Antibody variants against a RelE/ParE family toxin

A phenylalanine on one of the target's helices stood out at this site, flanked by heavy-chain aromatic rings in the starting model. The target was a bacterial RelE/ParE family toxin from a type II toxin-antitoxin system, and the binder was an antibody Fv. Every structure and effect reported here was computed, not measured.

Target: MKQYRIDIAPEAGQEIEDIYLYIAEDSPDNAAGWYFVLHDKIQTLKDYPARCPLAFESSFYDYEIRNLIVGNYRVLFRIDGQIVQILHVKHGAQERKPF

Starting Fv: VH: QVQLVQSGAEVKKPGASVKVSCKAFGYIFTLYELHWVRQAPGQGLEWVGWIHPYFGETNYAQKFQGRVTMTRDTSISTAYMELSRLRSDDTAVYYCARQRLFLDNFDIWGQGTMVTVSS VL: DIQMTQSPSSVSASVGDRVTIACRASESIRSYLNWYQQRPGKAPQLLIYAASYLQSGVPSRFSGSGSGTDFTLTINSLQPEDFATYYCQQSFTDTTTFGGGTKLEIK

The two are predicted to dock like this:
């Protein structure tokens, strides 16, 4: 079966770095652990990314937005051809609104 | 403050080896890939390779395969680049640079280490 | 390896001028292109990433555009501090490569 390429949108990259630094203020070890788990989970989207359910945010757009749950965080992405575009990474408690 | 501080200038003879260090401050060393980039006098930037400090995994430019070894000591947040069988055309400033998380760019650079290879 | 070609290799310009620097990849790198500024005797500094995103703290007179194989860096209304060498870098592959550089000099 075909394998997808992962693209991290600049906004998602910035959000990941911000979350990392937030966790690191309290525990650098927890930040490192969170980063590696997030990275590994995102890499699983290379295979069968459509297994992830549609996110509520998809209702605001004319394309599908899916989410992958990683601990307390939601990885929001779309599938565009053979590319999985990571659009945002948000805390699960954050309001579900247009980007 | 986030910074990379490199070891001092080196003068070597052809055939020798050099080991340059790069110490990280102000961020979690093991989380970010560290790249090495060199610049011969009056020339452009040339990528040498990278190391991932947590896994110890490395990747080298084809030109340097077999002559470069990148290592690290996570207990002191320090990366090393060793280049062997030095030639006069290895004379350059050697930079370490941090790759930003998920954005694939070099946002923090060391000050550079001049390595001079001469008879 | 993906080869990155910059043009021109040097350009002379005056304060207040608009300058455009080109970068071409030997194969598509989509938008995985970064621009660096290097002042004499200093390490490079990140200027633009992902083809068109300004790094924090970079003046808005700098802009980047392009995708695929052809990219440009534009500097509007040159300032004295902008006279430096500019490098593009592809970050599409694990074996990242740099362009040959463009030296921007005072006319």
């Amino acid at each position: 079966m075909k394998q997808y390429r992962i693209d991290i949108a600049p906004e998602a990259g910035q959000e990941i770095e911000d979350i990392y630094l937030y966790i690191a203020e309290d525990s650098p070890d927890n930040a490192a652990g969170w980063y590696f788990v997030l990275h590994d989970k995102i890499q699983t989207l290379k295979d069968y990314p459509a297994r992830c359910p549609l996110a509520f945010e998809s209702s605001f757009y004319d394309y599908e937005i899916r989410n992958l749950i990683v601990g307390n965080y939601r990885v929001l992405f779309r599938i565009d051809g053979q590319i999985v575009q990571i659009l945002h990474v948000k805390h699960g408690a954050q309001e579900r609104k247009p980007f | 403050q986030v910074q990379l501080v490199q070891s001092g200038a080196e003068v070597k003879k052809p055939g020798a080896s050099v080991k340059v260090s790069c110490k990280a401050f102000g961020y979690i060393f093991t989380l970010y890939e560290l790249h090495w980039v060199r610049q011969a006098p009056g020339q452009g930037l040339e990528w040498v390779g990278w190391i991932h400090p947590y896994f110890g995994e490395t990747n080298y430019a084809q030109k340097f395969q077999g002559r470069v070894t990148m290592t690290r000591d996570t207990s002191i947040s320090t990366a090393y680049m060793e280049l062997s069988r030095l030639r006069s055309d290895d004379t350059a400033v050697y930079y370490c640079a941090r790759q930003r998380l998920f954005l694939d760019n070099f946002d923090i650079w060391g000050q550079g280490t001049m390595v001079t290879v001469s008879s | 390896d993906i080869q990155m070609t910059q043009s021109p290799s040097s350009v002379s310009a005056s304060v207040g001028d608009r300058v455009t620097i080109a970068c071409r990849a030997s194969e598509s790198i989509r938008s995985y292109l970064n621009w660096y500024q290097q002042r004499p005797g200093k390490a490079p500094q990140l200027l633009i990433y992902a083809a068109s995103y300004l790094q924090s703290g970079v003046p808005s007179r700098f802009s980047g555009s392009g995708s695929g194989t052809d990219f440009t860096l534009t500097i509007n209304s040159l300032q004295p501090e902008d006279f430096a060498t500019y490098y593009c870098q592809q970050s599409f592959t694990d074996t990242t490569t740099f362009g040959g550089g463009t030296k921007l000099e005072i006319k």

Numbering ran sequentially along each chain, with binder residues marked heavy or light. At the start, CDR-H1 and CDR-H2 lay around target F36, CDR-H3 reached among target I8, I16, Y35 and H39, and the light chain covered target R5, D7, P10 and E11. Each variant was made from and compared with the best design so far, called the parent.

In the heavy L31V and F102Y variant, predicted recognition of the target was better. In CDR-H1, valine kept leucine's contacts with target Y20, A32 and F36 and added Y35. In CDR-H3, tyrosine kept the ring's packing against target I8, I16, Y35 and H39 and added a hydrogen bond to H39. Light R30 lost contact with target I83. Either change could have supplied the gain, and both were carried forward.

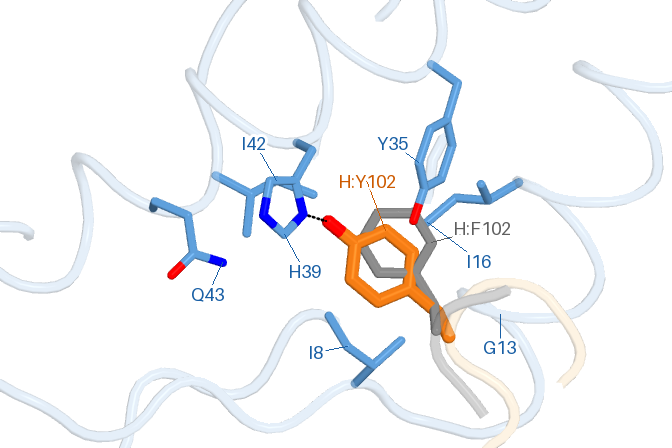
Heavy F102Y near target I8, I16, Y35 and H39, with the old side chain gray, the new one orange and target residues blue. Here and below, any dashes link polar atoms that lie close in one sampled model; the text counts only contacts that most of the models share.

Entry — heavy L103Y with light F92V: a large predicted regression from the parent. The CDR-H3 leucine had rested on target P10 and G13, and the CDR-L3 phenylalanine on target R5. No reliable pose emerged, so crowding by tyrosine and lost packing with valine remained guesses.

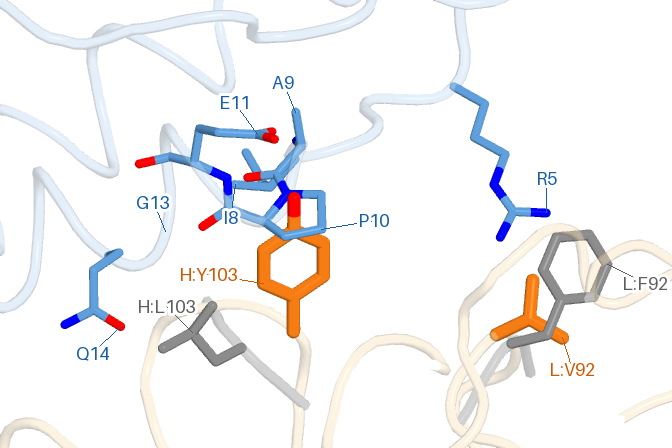
Heavy L103Y and light F92V laid onto the parent's pose, near target R5, P10 and G13.

After heavy Y102I, the binder showed a large loss in predicted affinity and could not be placed with confidence. This lone change removed both the ring and its hydrogen bond to target H39. A short, branched side chain probably filled the space among target I8, I16 and Y35 poorly.

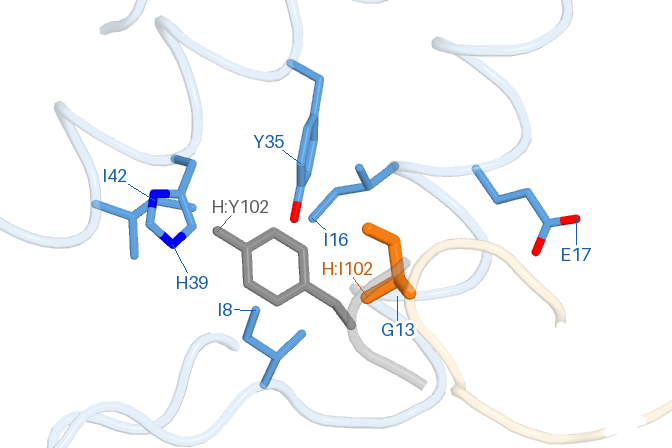
Heavy Y102I near target I8, I16, Y35 and H39.

In the heavy L101H and Y102L variant, predicted recognition was far poorer, with no dependable pose. Heavy L101 had lain against target Y20 and Y35. A polar histidine there, the loss of the neighbouring ring, or both may have disrupted the hydrophobic tip of CDR-H3.

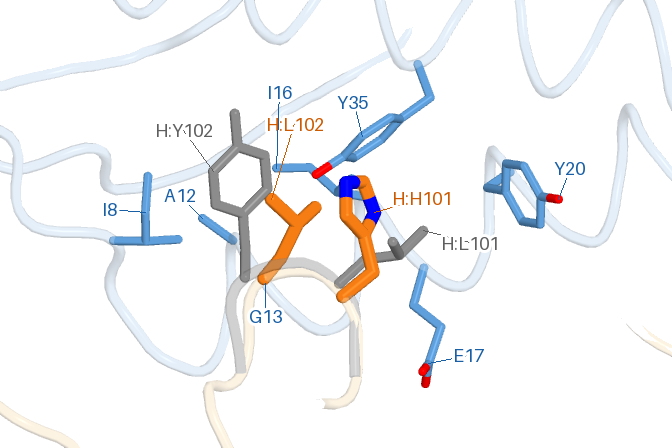
Heavy L101H and Y102L laid onto the parent's pose, near target I16, Y20 and Y35.

Entry — heavy R100N: a large computed regression, with the binding geometry unresolved. This CDR-H3 arginine had formed a salt bridge with target E17 and a hydrogen bond to Q14. Asparagine, neutral and shorter, could not supply the salt bridge, which plausibly explained the loss.

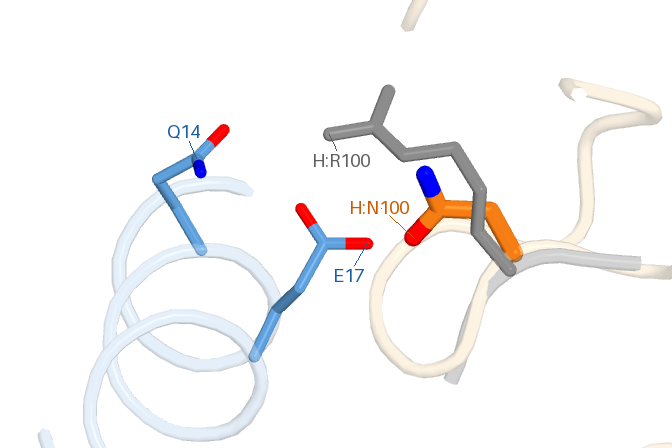
Heavy R100N laid onto the parent's pose, near target Q14 and E17.

After heavy Y102F and N105G, predicted affinity fell sharply and the pose became uncertain. Phenylalanine lacked the hydroxyl for target H39, but it had fitted in the starting design. Heavy N105 had made no steady target contact, so glycine may have acted by loosening CDR-H3, though its effect was not isolated.

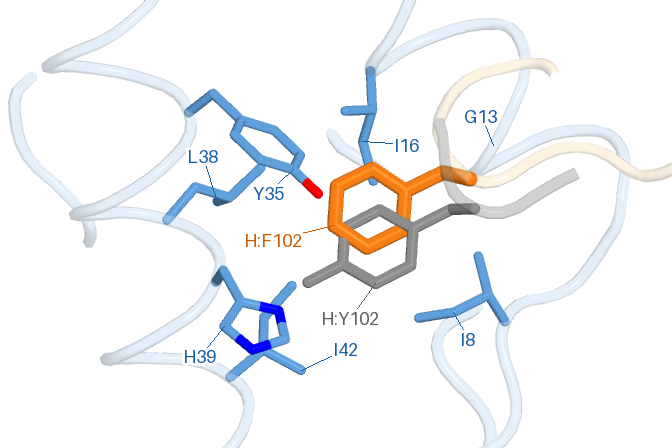
Heavy Y102F near target I8, I16, Y35 and H39.

In the heavy T30I variant, predicted recognition was better. This CDR-H1 position only grazed target F36 both before and after, so the contacts did not explain the gain. The variant became the parent.

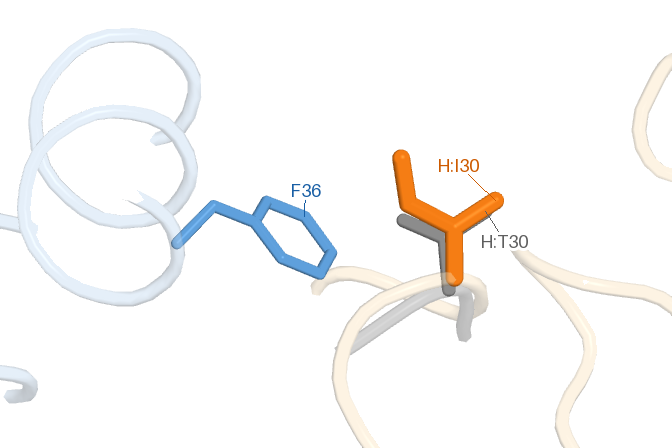
Heavy T30I near target F36.

Entry — heavy E33K with F55Y: a predicted improvement on the parent. In CDR-H2, tyrosine packed against target F36, whereas the parent's phenylalanine had held no steady contact. The charge reversal in CDR-H1 involved no steady contact in either form. The added ring packing was a plausible but unproven cause, and both changes were kept.

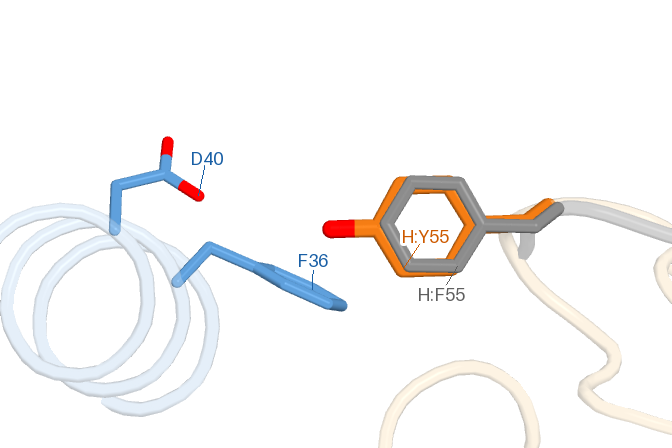
Heavy F55Y near target F36 and D40.

After heavy I30T, V31L and Y102F, the binder showed a large loss in modelled affinity. Threonine gave up the faint touch on target F36, leucine kept valine's partners, and phenylalanine lost the hydrogen bond to target H39 while reaching L38. Elsewhere, heavy Y32 came off target Y20, and heavy L103 off target P10. Several small losses may have added up.

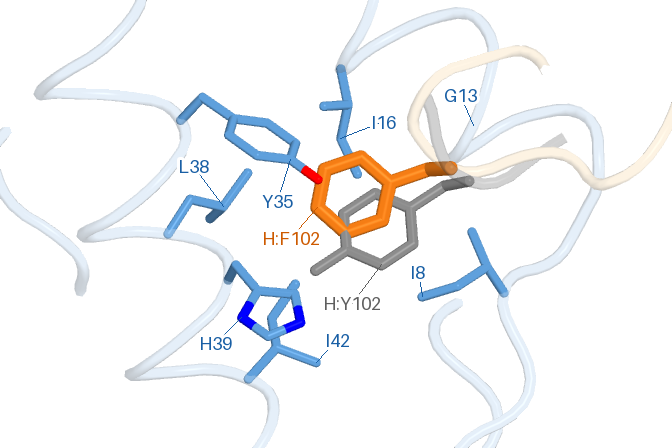
Heavy Y102F near target Y35, L38 and H39.

In the heavy Y102F and light S31Y variant, predicted recognition was about the same. Phenylalanine lost the hydrogen bond to target H39 but touched I42. The new CDR-L1 tyrosine, unlike serine, hydrogen-bonded to target D7 and lay against P10. Hydrogen bonds also appeared to target D40 and R5, while other packing on P10 and E11 disappeared. Gains and losses may have cancelled, and the parent stayed.

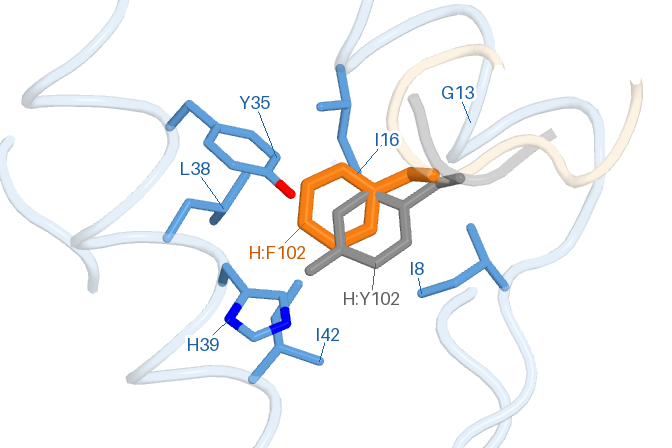
Heavy Y102F near target Y35, H39 and I42.

Entry — heavy V31A: a predicted regression from the parent. Valine had touched target Y20, A32, Y35 and F36, while alanine reached only Y20. A methyl group seemed too small for this hydrophobic patch, even with heavy I28 newly meeting target Y20.

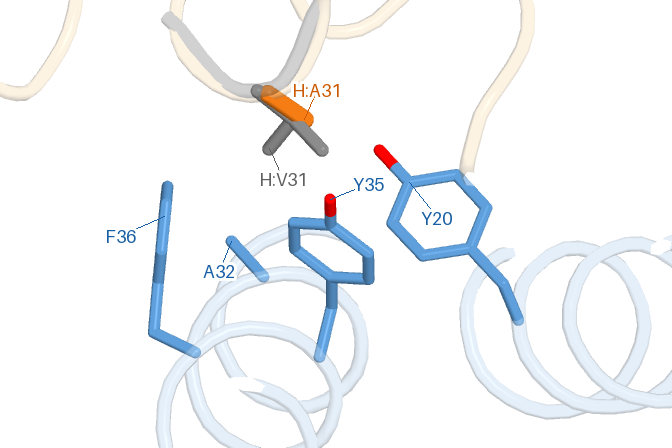
Heavy V31A near target Y20, A32, Y35 and F36.

After heavy E57D, heavy L101P and light F92Y, the binder showed a large gain in predicted affinity. Proline kept target Y35, released Y20 and may have stiffened CDR-H3 in a useful shape. Light Y92 still lay against target R5 and added a backbone hydrogen bond to it. Heavy 57, in CDR-H2, made no steady contact either way.

Elsewhere, heavy I28 gained packing on target Y20, heavy I30 on target F36 and light R30 on target D7, and heavy D107 no longer sat near the like-charged target E17. Heavy V31 lost target F36, and heavy R100 its bond to target Q14. No one change could be credited, and all were carried forward.

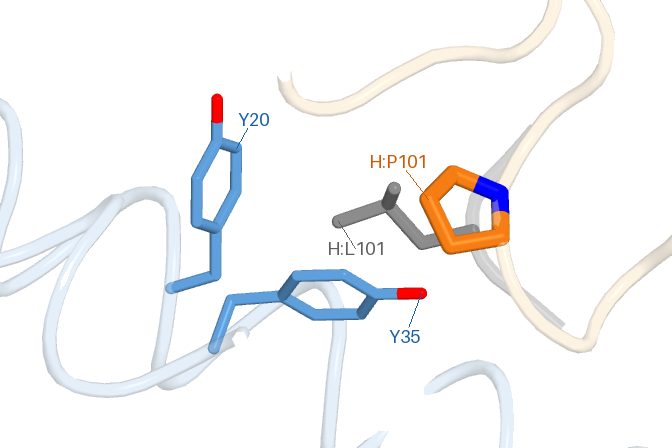
Heavy L101P near target Y20 and Y35.

In the heavy I30T variant, predicted recognition was intact. Threonine only brushed target F36 where isoleucine had packed against it, but heavy V31 regained that ring and perhaps compensated. The parent kept isoleucine.

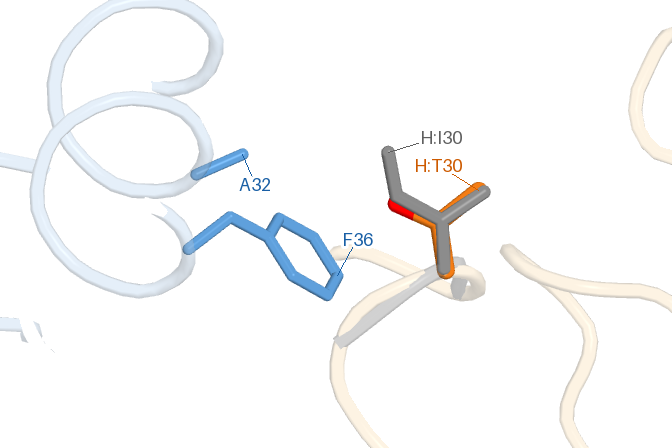
Heavy I30T near target A32 and F36.

Entry — heavy Y54V with R100H: a large predicted regression, with no trustworthy pose. Valine removed a CDR-H2 ring from target F36, and the shorter, mostly neutral histidine was unlikely to preserve the salt bridge to target E17. This agreed with heavy R100N, although either change could have contributed.

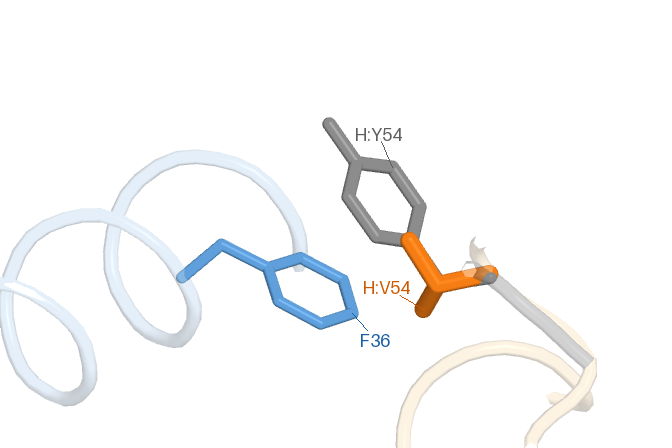
Heavy Y54V laid onto the parent's pose, near target F36.

After heavy Y102F alone, predicted affinity was about level with the parent, which was retained. The ring kept target I8, I16, Y35 and H39 and added L38 and I42, without the hydrogen bond. Light R30 lost both its packing on target D7 and its closeness to the like-charged R5. In this background, the ring at heavy 102 appeared to suffice without its hydroxyl.

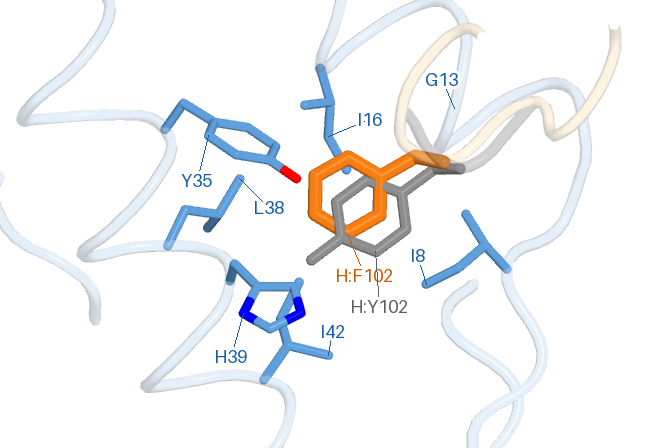
Heavy Y102F near target I16, L38, H39 and I42.

In the heavy V31D and Y54M variant, predicted recognition was far poorer, and the complex could not be modelled reliably. Aspartate put a charge where valine had met target Y20, A32 and Y35, probably a costly place to bury one. Methionine also removed an aromatic partner of target F36.

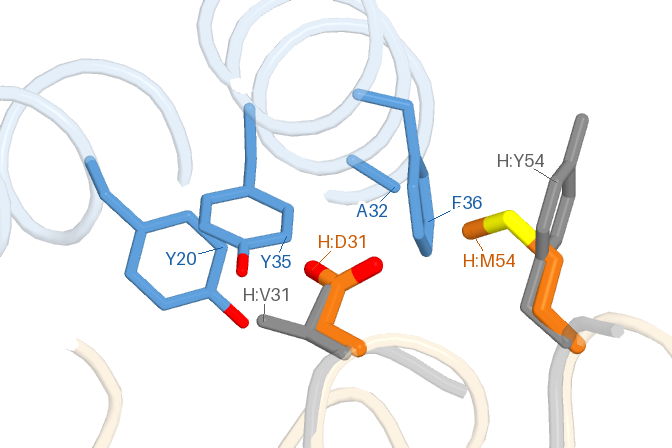
Heavy V31D and Y54M laid onto the parent's pose, near target Y20, A32, Y35 and F36.

Entry — heavy V31K with light A50I: a large computed regression, again without a settled pose. Lysine brought the opposite charge to the same hydrophobic patch. In CDR-L2, isoleucine added bulk where alanine had fitted against target P10. Either could have been responsible.

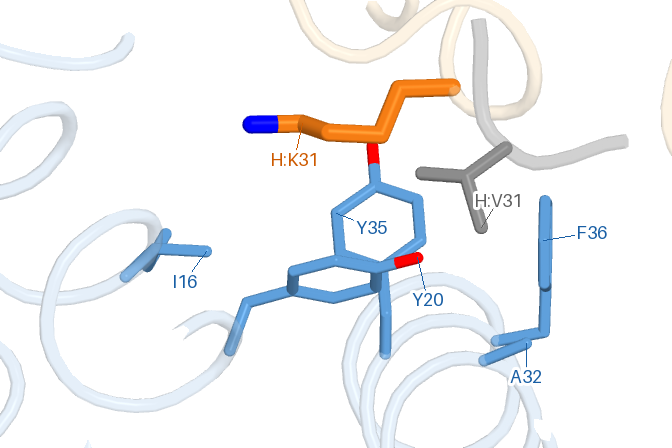
Heavy V31K near target Y20, A32, Y35 and F36.

After heavy I28V, Y54R and Y102L, the binder showed a loss in predicted affinity. The CDR-H1 valine kept target P28 but lost Y20. Arginine still lay on target F36, and heavy V31 regained it, but heavy H52 and Y55 came away, as did heavy Y32 from target Y20. Leucine held target I8, I16 and Y35 but missed H39. Thinner packing across the site was a likely cause.

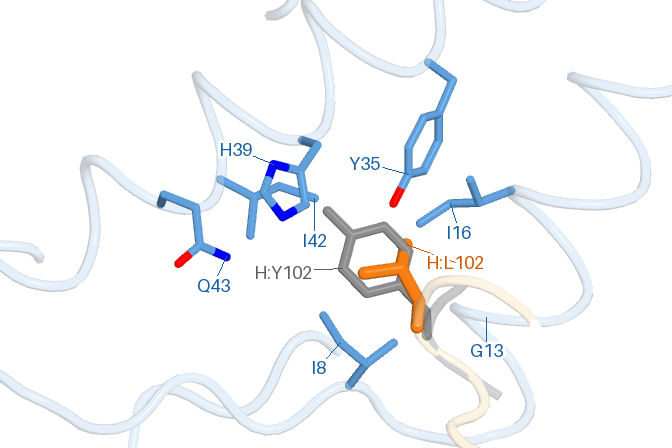
Heavy Y102L near target I8, I16, Y35 and H39.

The best design overall was the variant that introduced heavy E57D, heavy L101P and light F92Y, on top of heavy T30I, L31V, E33K, F55Y and F102Y. It was predicted to bind far better than the start, with a confidently modelled interface.

Final Fv: VH: QVQLVQSGAEVKKPGASVKVSCKAFGYIFIVYKLHWVRQAPGQGLEWVGWIHPYYGDTNYAQKFQGRVTMTRDTSISTAYMELSRLRSDDTAVYYCARQRPYLDNFDIWGQGTMVTVSS VL: DIQMTQSPSSVSASVGDRVTIACRASESIRSYLNWYQQRPGKAPQLLIYAASYLQSGVPSRFSGSGSGTDFTLTINSLQPEDFATYYCQQSYTDTTTFGGGTKLEIK

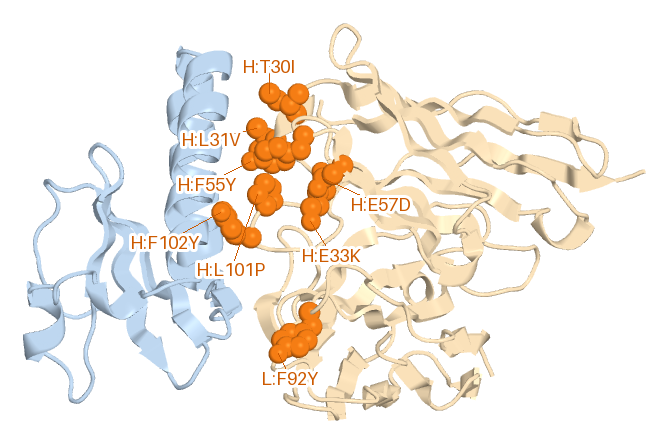
The whole final complex, with the target pale blue, the binder pale orange and side chains that differ from the start as orange spheres.

The predictions favored a CDR-H3 with an aromatic ring at heavy 102 among target I8, I16, Y35 and H39, and arginine at heavy 100 opposite target E17. They favored valine at heavy 31 against target Y20, A32 and Y35, and rings at heavy 52, 54 and 55 around target F36. Heavy P101 and light Y92 were supported only as part of a group, and the advantage of heavy I30 depended on the background. Light R30 and Y32 held target D7, while heavy L103, light A50 and light Y53 covered target P10.

Single changes argued against isoleucine at heavy 102, asparagine at heavy 100 and alanine at heavy 31. Combined changes argued, less certainly, against charge at heavy 31, glycine at heavy 105, extra bulk at heavy 103 or light 50, and removing the ring at heavy 54 or light 92.